# Minibinder design against ribosome-binding factor A

The target is ribosome-binding factor A from a Candidatus Acetothermia bacterium.

Target sequence: MNPRVKARIEAEIQRELSDIIATELRDPVLKEFLPDIVGVELSANGQRATVYVFAGDEALREAVLSALARDAGFLRTELAHRMDLRRVPTLRFAWEDPLKRWPL

Starting binder sequence: SNEDYEGLSPEERARRLREALKRIAARHAKGLSKDIAIILEEVPDPRLALEAIAYVTEFYARSMLNSMELAVRRAQ

Modelled complex:
């Protein structure tokens, strides 16, 4: 995949998923502990996306990741409604403290 | 909070919202404090440590305010 196209898709996934999580989910864990998306990594073939998330406290890792995994199908479906892609990637969620993304 | 605001008086909605905002603030303060401690332990160059502290401080402030804004919207 063209690196500029890959980066564009990653940024769009990040924007759209952040909005879907904030506005469309009814999951009580995600409503209480709104996760931030700190990065998206699309696979080379564009079929899988790893969405890196953080919710302010390491103790929330398992609860937040479990909730996102439960909702992954719904999130992918909503993403498909918002993006003009032939194939919307499958979503995998991972936890990453923003400190680990520094320095650039 | 795990609770819906439906059926609550304006006073009870305000009380529940204040409680939610306090939990959001406490959670973000704890995370920020922990990251600053890690930076001070692991980044020996003090100029780089200050840059890392500035970075995580900005992240946690934005994250906190985004969570608080959502909590306010849900209480309306």
């Amino acid at each position: 995949m063209n690196p500029r196209v890959k980066a564009r898709i990653e940024a769009e996934i990040q924007r759209e998923l952040s909005d879907i999580i904030a506005t469309e989910l009814r999951d009580p864990v995600l409503k209480e502990f709104l996760p931030d998306i700190v990065g998206v990594e699309l696979s080379a073939n564009g079929q899988r996306a790893t969405v890196y998330v953080f919710a302010g406290d390491e103790a929330l890792r398992e609860a937040v990741l479990s909730a996102l995994a439960r909702d992954a199908g719904f999130l992918r479906t909503e993403l498909a409604h918002r993006m003009d892609l032939r194939r919307v990637p499958t979503l995998r969620f991972a936890w990453e403290d923003p400190l680990k993304r520094w320095p650039l | 909070s795990n609770e819906d605001y439906e059926g609550l008086s304006p006073e009870e909605r305000a009380r529940r919202l204040r409680e939610a905002l306090k939990r959001i603030a406490a959670r973000h303060a704890k995370g920020l404090s922990k990251d600053i401690a890690i930076i001070l332990e692991e980044v020996p160059d003090p100029r780089l440590a200050l840059e890392a502290i500035a970075y995580v401080t900005e992240f946690y402030a934005r994250s906190m305010l985004n969570s608080m804004e959502l909590a306010v919207r849900r209480a309306q």

All structures and binding effects described here are computed predictions, not measurements.

## Leucine in place of Gly31 and Asp35, phenylalanine in place of Val56

In the binder's first helix, Gly31 grazes target Gly56, while Asp35 rests on target Leu99 near the like charge of target Asp97. Val56, in the second helix, also meets target Leu99.

This variant is expected to be a much weaker binder and is dropped. It has no reliable pose, so crowding by the bulkier side chains is only a guess.

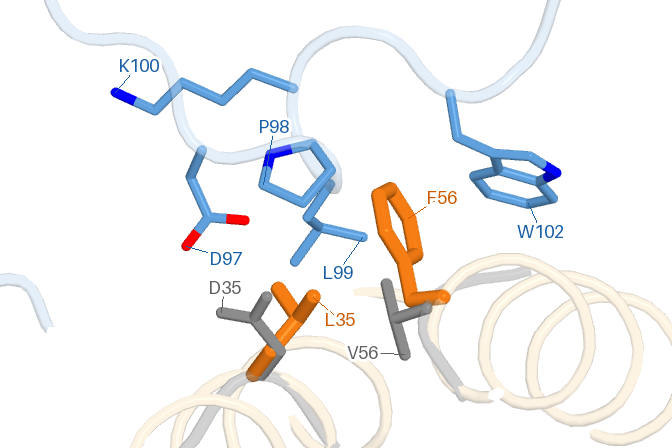
Leucine in place of Asp35 and phenylalanine in place of Val56 near target Asp97 and Leu99, with old side chains gray, new ones orange and target residues blue. The close-ups each come from a single predicted structure, whose polar contacts are dashed; the text goes by what most predictions agree on, which may be fewer bonds.

## Histidine in place of Arg23, leucine in place of Ala52, tryptophan in place of Arg74

Binder Arg23 forms a salt bridge with target Glu32. In the second helix, Ala52 lies against target Trp102, and Arg74 hydrogen-bonds to the backbone of target Lys31.

The predicted effect is strongly negative, and the binder cannot be placed with confidence. Shorter and mostly neutral, histidine may be unable to keep the salt bridge.

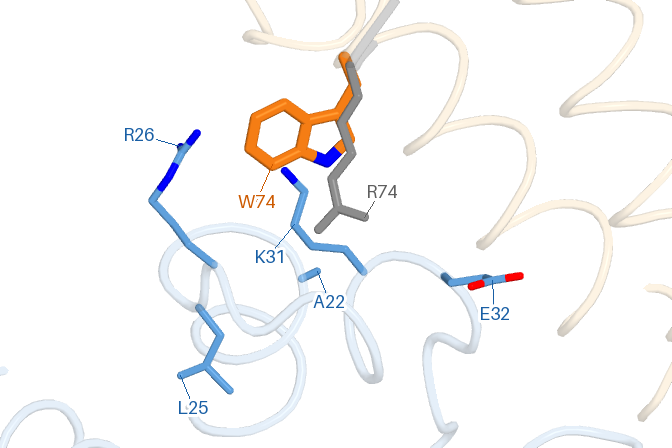
Tryptophan in place of Arg74, near target Ala22 and Lys31.

## Tyrosine in place of Phe59, glutamate in place of Tyr60, threonine in place of Asn66

Midway along the binder's second helix, Phe59 covers target Asp36, Val38, Phe54 and Pro98. Tyr60 also meets target Phe54, and Asn66 brushes target Leu34 and Asp36.

The calculation heavily disfavors these swaps and leaves the pose uncertain. Glutamate would bring a charge to a largely nonpolar patch, which may contribute.

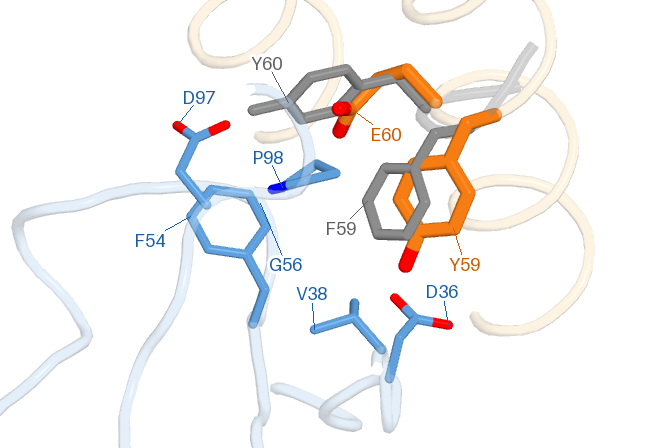
Tyrosine in place of Phe59 and glutamate in place of Tyr60, near target Val38 and Phe54.

## Glutamate in place of Lys30, asparagine in place of Phe59, tyrosine in place of Arg74

Binder Lys30, in the first helix, pairs with target Asp57. Phe59 covers the patch around target Phe54, and Arg74 leans on target Lys31.

Predicted binding is about unchanged, and the starting binder remains the best design so far. The pose shifts, however. Glu30 has no lasting partner, Asn59 touches target Ala7, and Tyr74 moves onto the patch, hydrogen-bonding to target Asp36 and the Phe54 backbone. This new aromatic contact may compensate for the lost one.

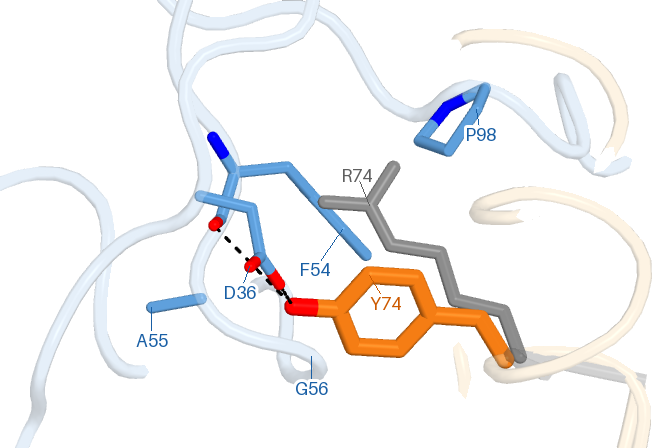
Tyrosine in place of Arg74 in the new pose, beside target Asp36, Phe54 and Pro98.

## Glutamate in place of Ile39, asparagine in place of Tyr55, tyrosine in place of Phe59

Ile39, in the binder's first helix, contacts target Leu99. Tyr55, in the second, lies on target Trp102 and hydrogen-bonds to the backbone of target Pro98, which Phe59 also touches.

A large predicted loss follows, with no dependable pose. Glutamate and asparagine are probably poor covers for these nonpolar target residues.

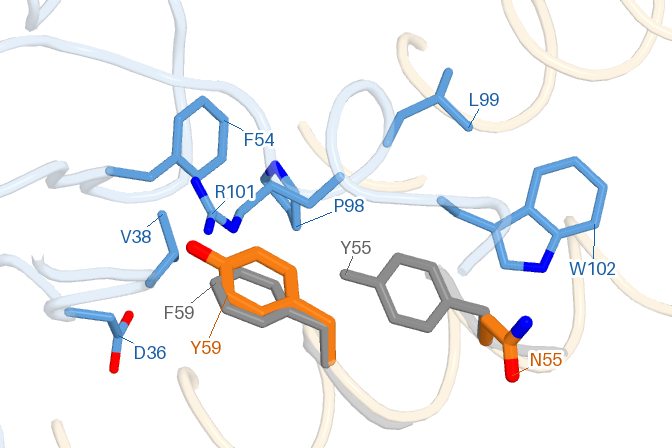
Tyrosine in place of Phe59 and asparagine in place of Tyr55, near target Phe54, Pro98 and Trp102.

## Lysine in place of Arg27, isoleucine in place of Lys34, glycine in place of Ala52

Arg27, in the binder's first helix, lies along target Phe33 and Asp57 and hydrogen-bonds to the backbone of target Ala55. Lys34 skims target Glu58, and Ala52 meets target Trp102.

The swaps are expected to hurt, and no clear pose emerges. Lysine keeps the charge but may miss arginine's flat, multiply hydrogen-bonding tip.

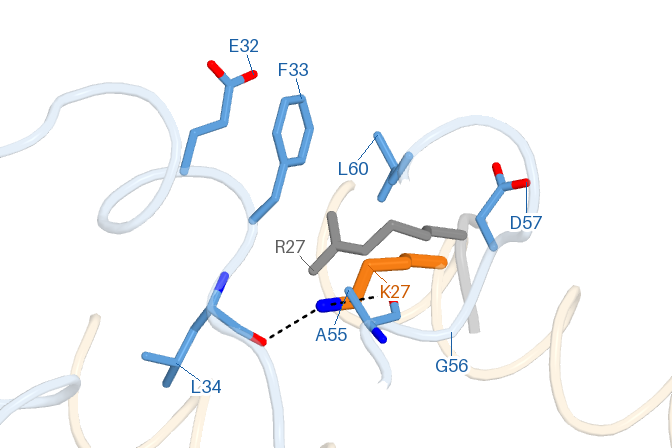
Lysine in place of Arg27, near target Phe33, Ala55 and Asp57.

## Tyrosine in place of Ser1, asparagine in place of Ala52, arginine in place of Tyr55

Ser1, at the binder's tip, has no regular contact. Ala52 and Tyr55 both rest on target Trp102.

This variant is expected to be a far weaker binder, and its placement is unresolved. The tryptophan may prefer its original, less polar neighbors.

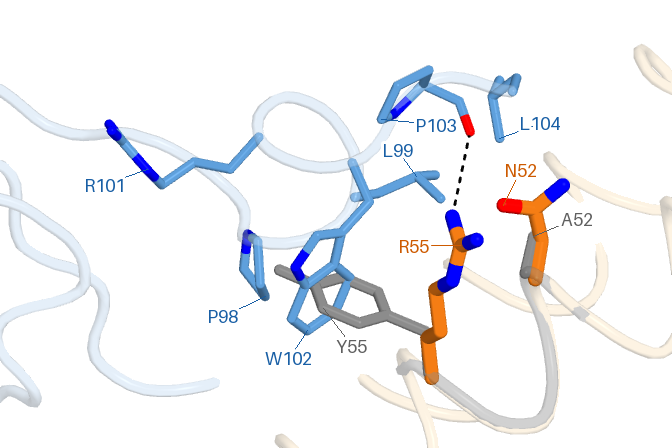
Arginine in place of Tyr55 and asparagine in place of Ala52, near target Pro98 and Trp102.

## Tyrosine in place of Arg27, glycine in place of Phe59, threonine in place of Ser67

Binder Arg27 bonds to the backbone of target Ala55, Phe59 sits on target Val38 and Phe54, and Ser67, in the second helix, just reaches target Leu34.

The predicted effect is sharply negative, without a trustworthy pose. Glycine removes a whole aromatic ring and may also loosen the helix.

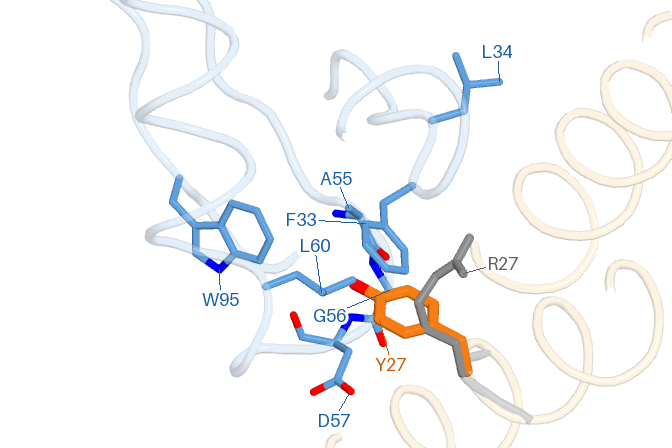
Tyrosine in place of Arg27, near target Phe33, Ala55 and Asp57.

## Asparagine in place of Gly31, phenylalanine in place of Glu51, tyrosine in place of Val56

Binder Gly31 and Glu51 make glancing contact with target Gly56 and Trp102, respectively. Val56 touches target Leu99.

The combination is strongly disfavored by the calculation, which settles on no pose. As in the first variant, binder positions 31 and 56 both grow, suggesting that at least one lacks room.

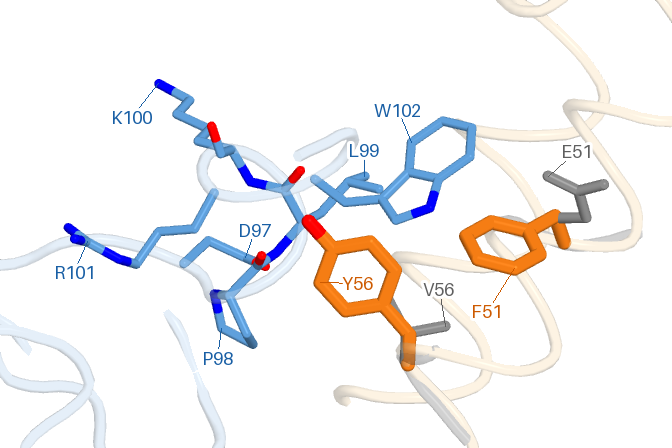
Tyrosine in place of Val56 and phenylalanine in place of Glu51, near target Leu99 and Trp102.

## Glutamine in place of Glu51, lysine in place of Tyr55, glutamate in place of Tyr60

Along the binder's second helix, Glu51 grazes target Trp102, Tyr55 rests against it, and Tyr60 meets target Phe54.

These swaps are expected to hurt badly, and the docking is uncertain. Trading two rings for charged groups plausibly leaves the target's aromatic residues poorly covered.

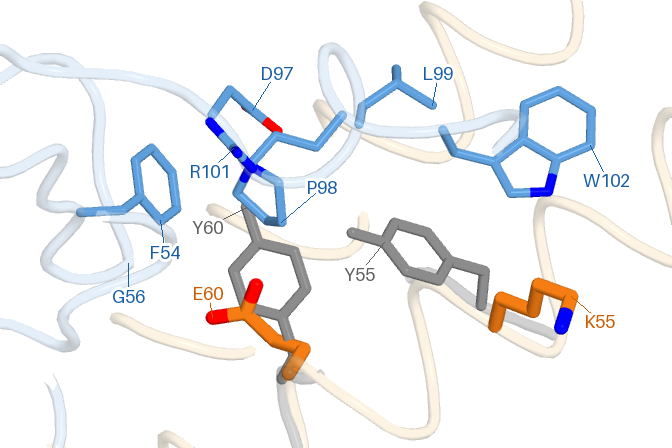
Lysine in place of Tyr55 and glutamate in place of Tyr60, near target Phe54 and Trp102.

## Tyrosine in place of Gly31, glutamate in place of Phe59, leucine in place of Arg74

Binder Gly31 lies near target Gly56, Phe59 touches target Asp36 and its nonpolar neighbors, and Arg74 bonds to the backbone of target Lys31.

The predicted loss is large, with no convincing pose. Glutamate could repel target Asp36, and leucine's side chain cannot hydrogen-bond.

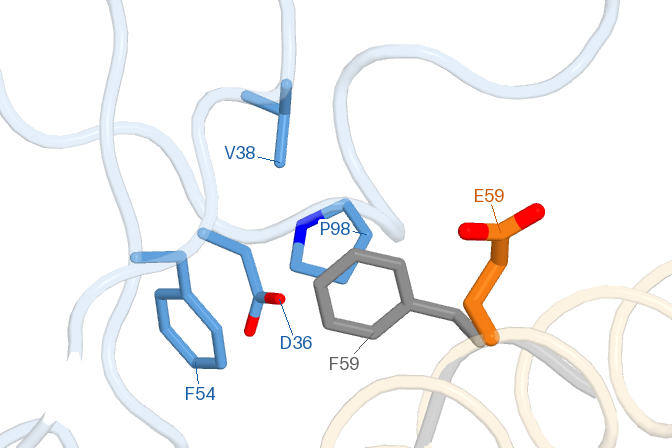
Glutamate in place of Phe59, near target Asp36, Val38 and Phe54.

## Asparagine in place of Asp35, tryptophan in place of Ala52, tyrosine in place of Ser63

Binder Asp35 sits close to target Asp97, and Ala52 abuts target Trp102. Ser63, in the second helix, hydrogen-bonds to target Asp36.

The calculation strongly disfavors this variant and cannot place it reliably. The two large rings may fit badly, outweighing any relief of charge repulsion.

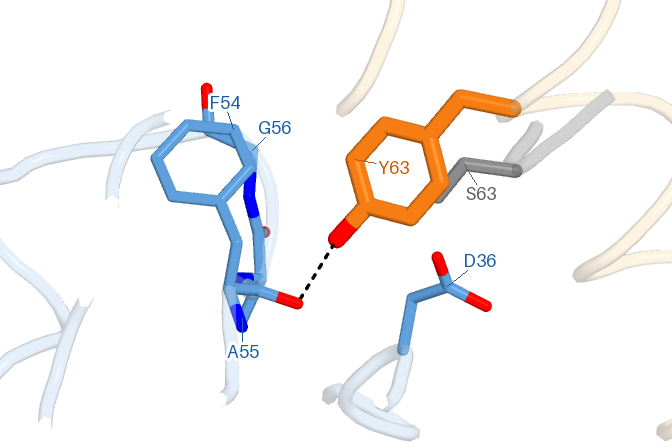
Tyrosine in place of Ser63, near target Asp36 and Phe54.

## Histidine in place of Ser63, isoleucine in place of Leu70, glutamine in place of Arg74

Binder Ser63 bonds to target Asp36. Farther along the helix, Leu70 contacts target Ala22 and Leu34, and Arg74 meets target Lys31.

This variant is expected to be a much stronger binder and becomes the best design so far, carrying all three swaps forward. His63 keeps the hydrogen bond and adds packing against target Asp36 and Val38. Ile70 retains leucine's partners, and Gln74 bonds to the backbone of target Ala22.

Elsewhere, binder Glu3 pairs with target Lys31, Arg27 bonds to the backbone of target Phe33, and His28 reaches target Phe54. Tyr55 loses its hydrogen bond, Val56 leaves target Leu99, and Phe59 leaves target Asp36. Histidine's mix of bonding and packing may help, but no swap is tested alone.

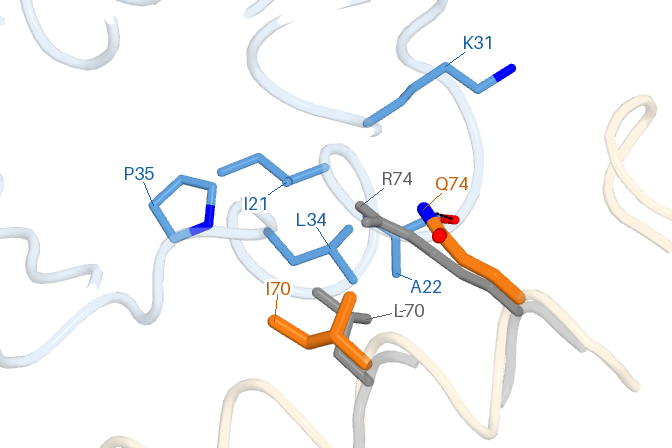
Glutamine in place of Arg74 and isoleucine in place of Leu70, beside target Ala22, Lys31 and Leu34.

## Tyrosine in place of Asn2 and His28, methionine in place of Glu51

Asn2, in the binder's opening loop, now hydrogen-bonds to target Lys31. His28, in the first helix, covers target Phe54, Ala55 and Gly56, and Glu51 rests on target Trp102.

The predicted effect is roughly neutral, so the swaps are not kept. All three new residues pack against the same partners, though Tyr2 lacks the hydrogen bond. Binder Arg27 gains contact with target Asp57, while Glu3 and Lys30 lose their salt bridges. Gains and losses may cancel.

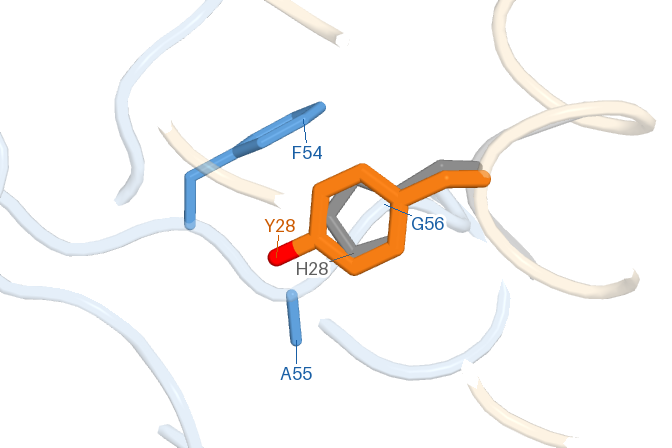
Tyrosine in place of His28, beside target Phe54, Ala55 and Gly56.

## Histidine in place of Ala20, tyrosine in place of His28, arginine in place of Gln74

Ala20, in the binder's first helix, has no consistent partner. His28 lies on target Phe54 through Gly56, and Gln74 bonds to the backbone of target Ala22.

A clear predicted gain makes this the best design so far, with all three swaps retained. His20 packs against target Glu32 and Leu34 and bonds to the Glu32 backbone. Tyr28 adds a bond to the backbone of target Phe54. The restored Arg74 bonds to the backbones of target Ile21 and Leu25, despite nearby target Lys31, and Ile70 gains contact with target Ile21.

The added backbone bonds probably contribute. Tyr28 also appears in the preceding neutral variant, so it may not suffice alone.

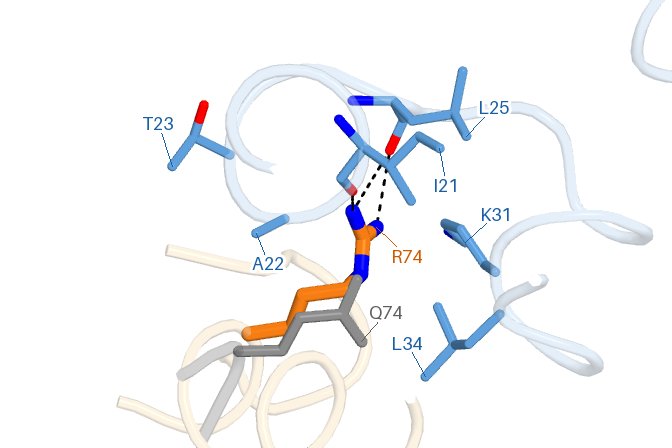
Arginine in place of Gln74, beside target Ile21, Leu25 and Lys31.

## Tyrosine in place of Arg23, methionine in place of Arg27, serine in place of Gly31

Binder Arg23 pairs with target Glu32, Arg27 bonds to the backbones of target Phe33 and Ala55, and Gly31 skims target Gly56.

The predicted effect is strongly negative, and the variant is dropped. In a changed pose, Tyr23 bonds to target Asp36 and the Phe54 backbone, Met27 touches target Asp36 and Val38, and Ser31 bonds to target Gln14. These contacts apparently fail to replace the arginines' anchoring.

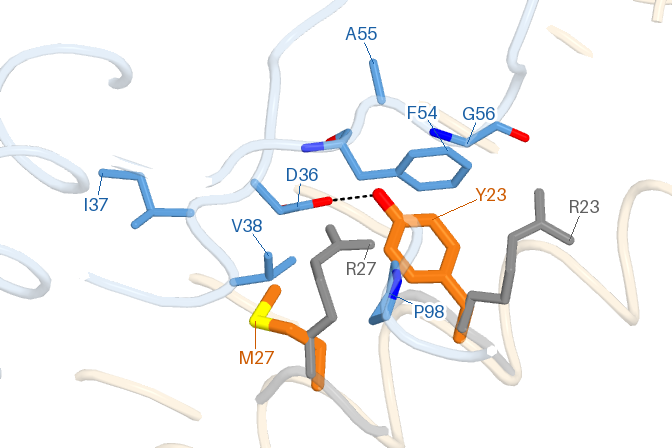
Methionine in place of Arg27 and tyrosine in place of Arg23 in the new pose, near target Asp36, Val38 and Phe54.

## Final design

The best design overall has histidine in place of Ala20 and Ser63, tyrosine in place of His28, and isoleucine in place of Leu70. Its interface is confidently modeled, and it is expected to be a much stronger binder than the starting design.

Final binder sequence: SNEDYEGLSPEERARRLREHLKRIAARYAKGLSKDIAIILEEVPDPRLALEAIAYVTEFYARHMLNSMEIAVRRAQ

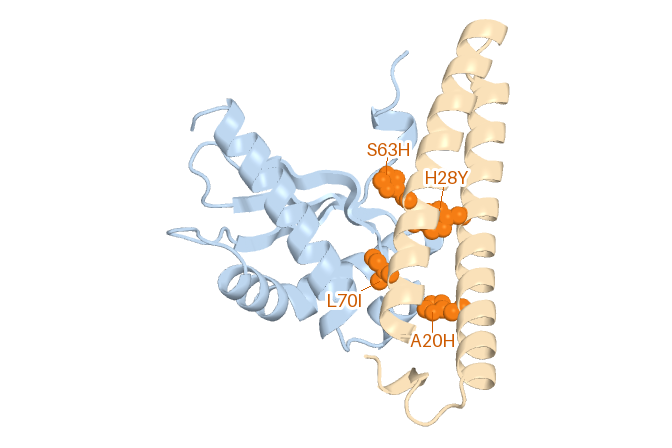
The final complex, with the target pale blue, the binder pale orange and side chains that differ from the start as orange spheres.

## What the target wants

The predictions favor aromatic cover for the target's nonpolar surface: binder Tyr28, Phe59 and Tyr60 around target Phe54, and Tyr55 on target Pro98 and Trp102. Aliphatic side chains complete the packing, with binder Ile38 and Ile39 on target Leu99, Ala52 on target Trp102, and Ile70 on target Ile21, Ala22 and Leu34.

The target's acidic residues suit positive charges and hydrogen-bond donors. Binder Arg23, Lys30 and Arg73 pair with target Glu32, Asp57 and Asp19, respectively, while His63 and Asn66 bond to target Asp36. Binder His20, Arg27, Tyr28, Ser67 and Arg74 hydrogen-bond to exposed target backbone, and Asp4 pairs with target Lys31.

The calculations disfavor variants that replace binder Arg23, Arg27 or Ala52, enlarge Gly31 or Val56, or put charges at positions 55, 59 or 60. Since every swap comes in a group, these cautions about individual positions remain inferences.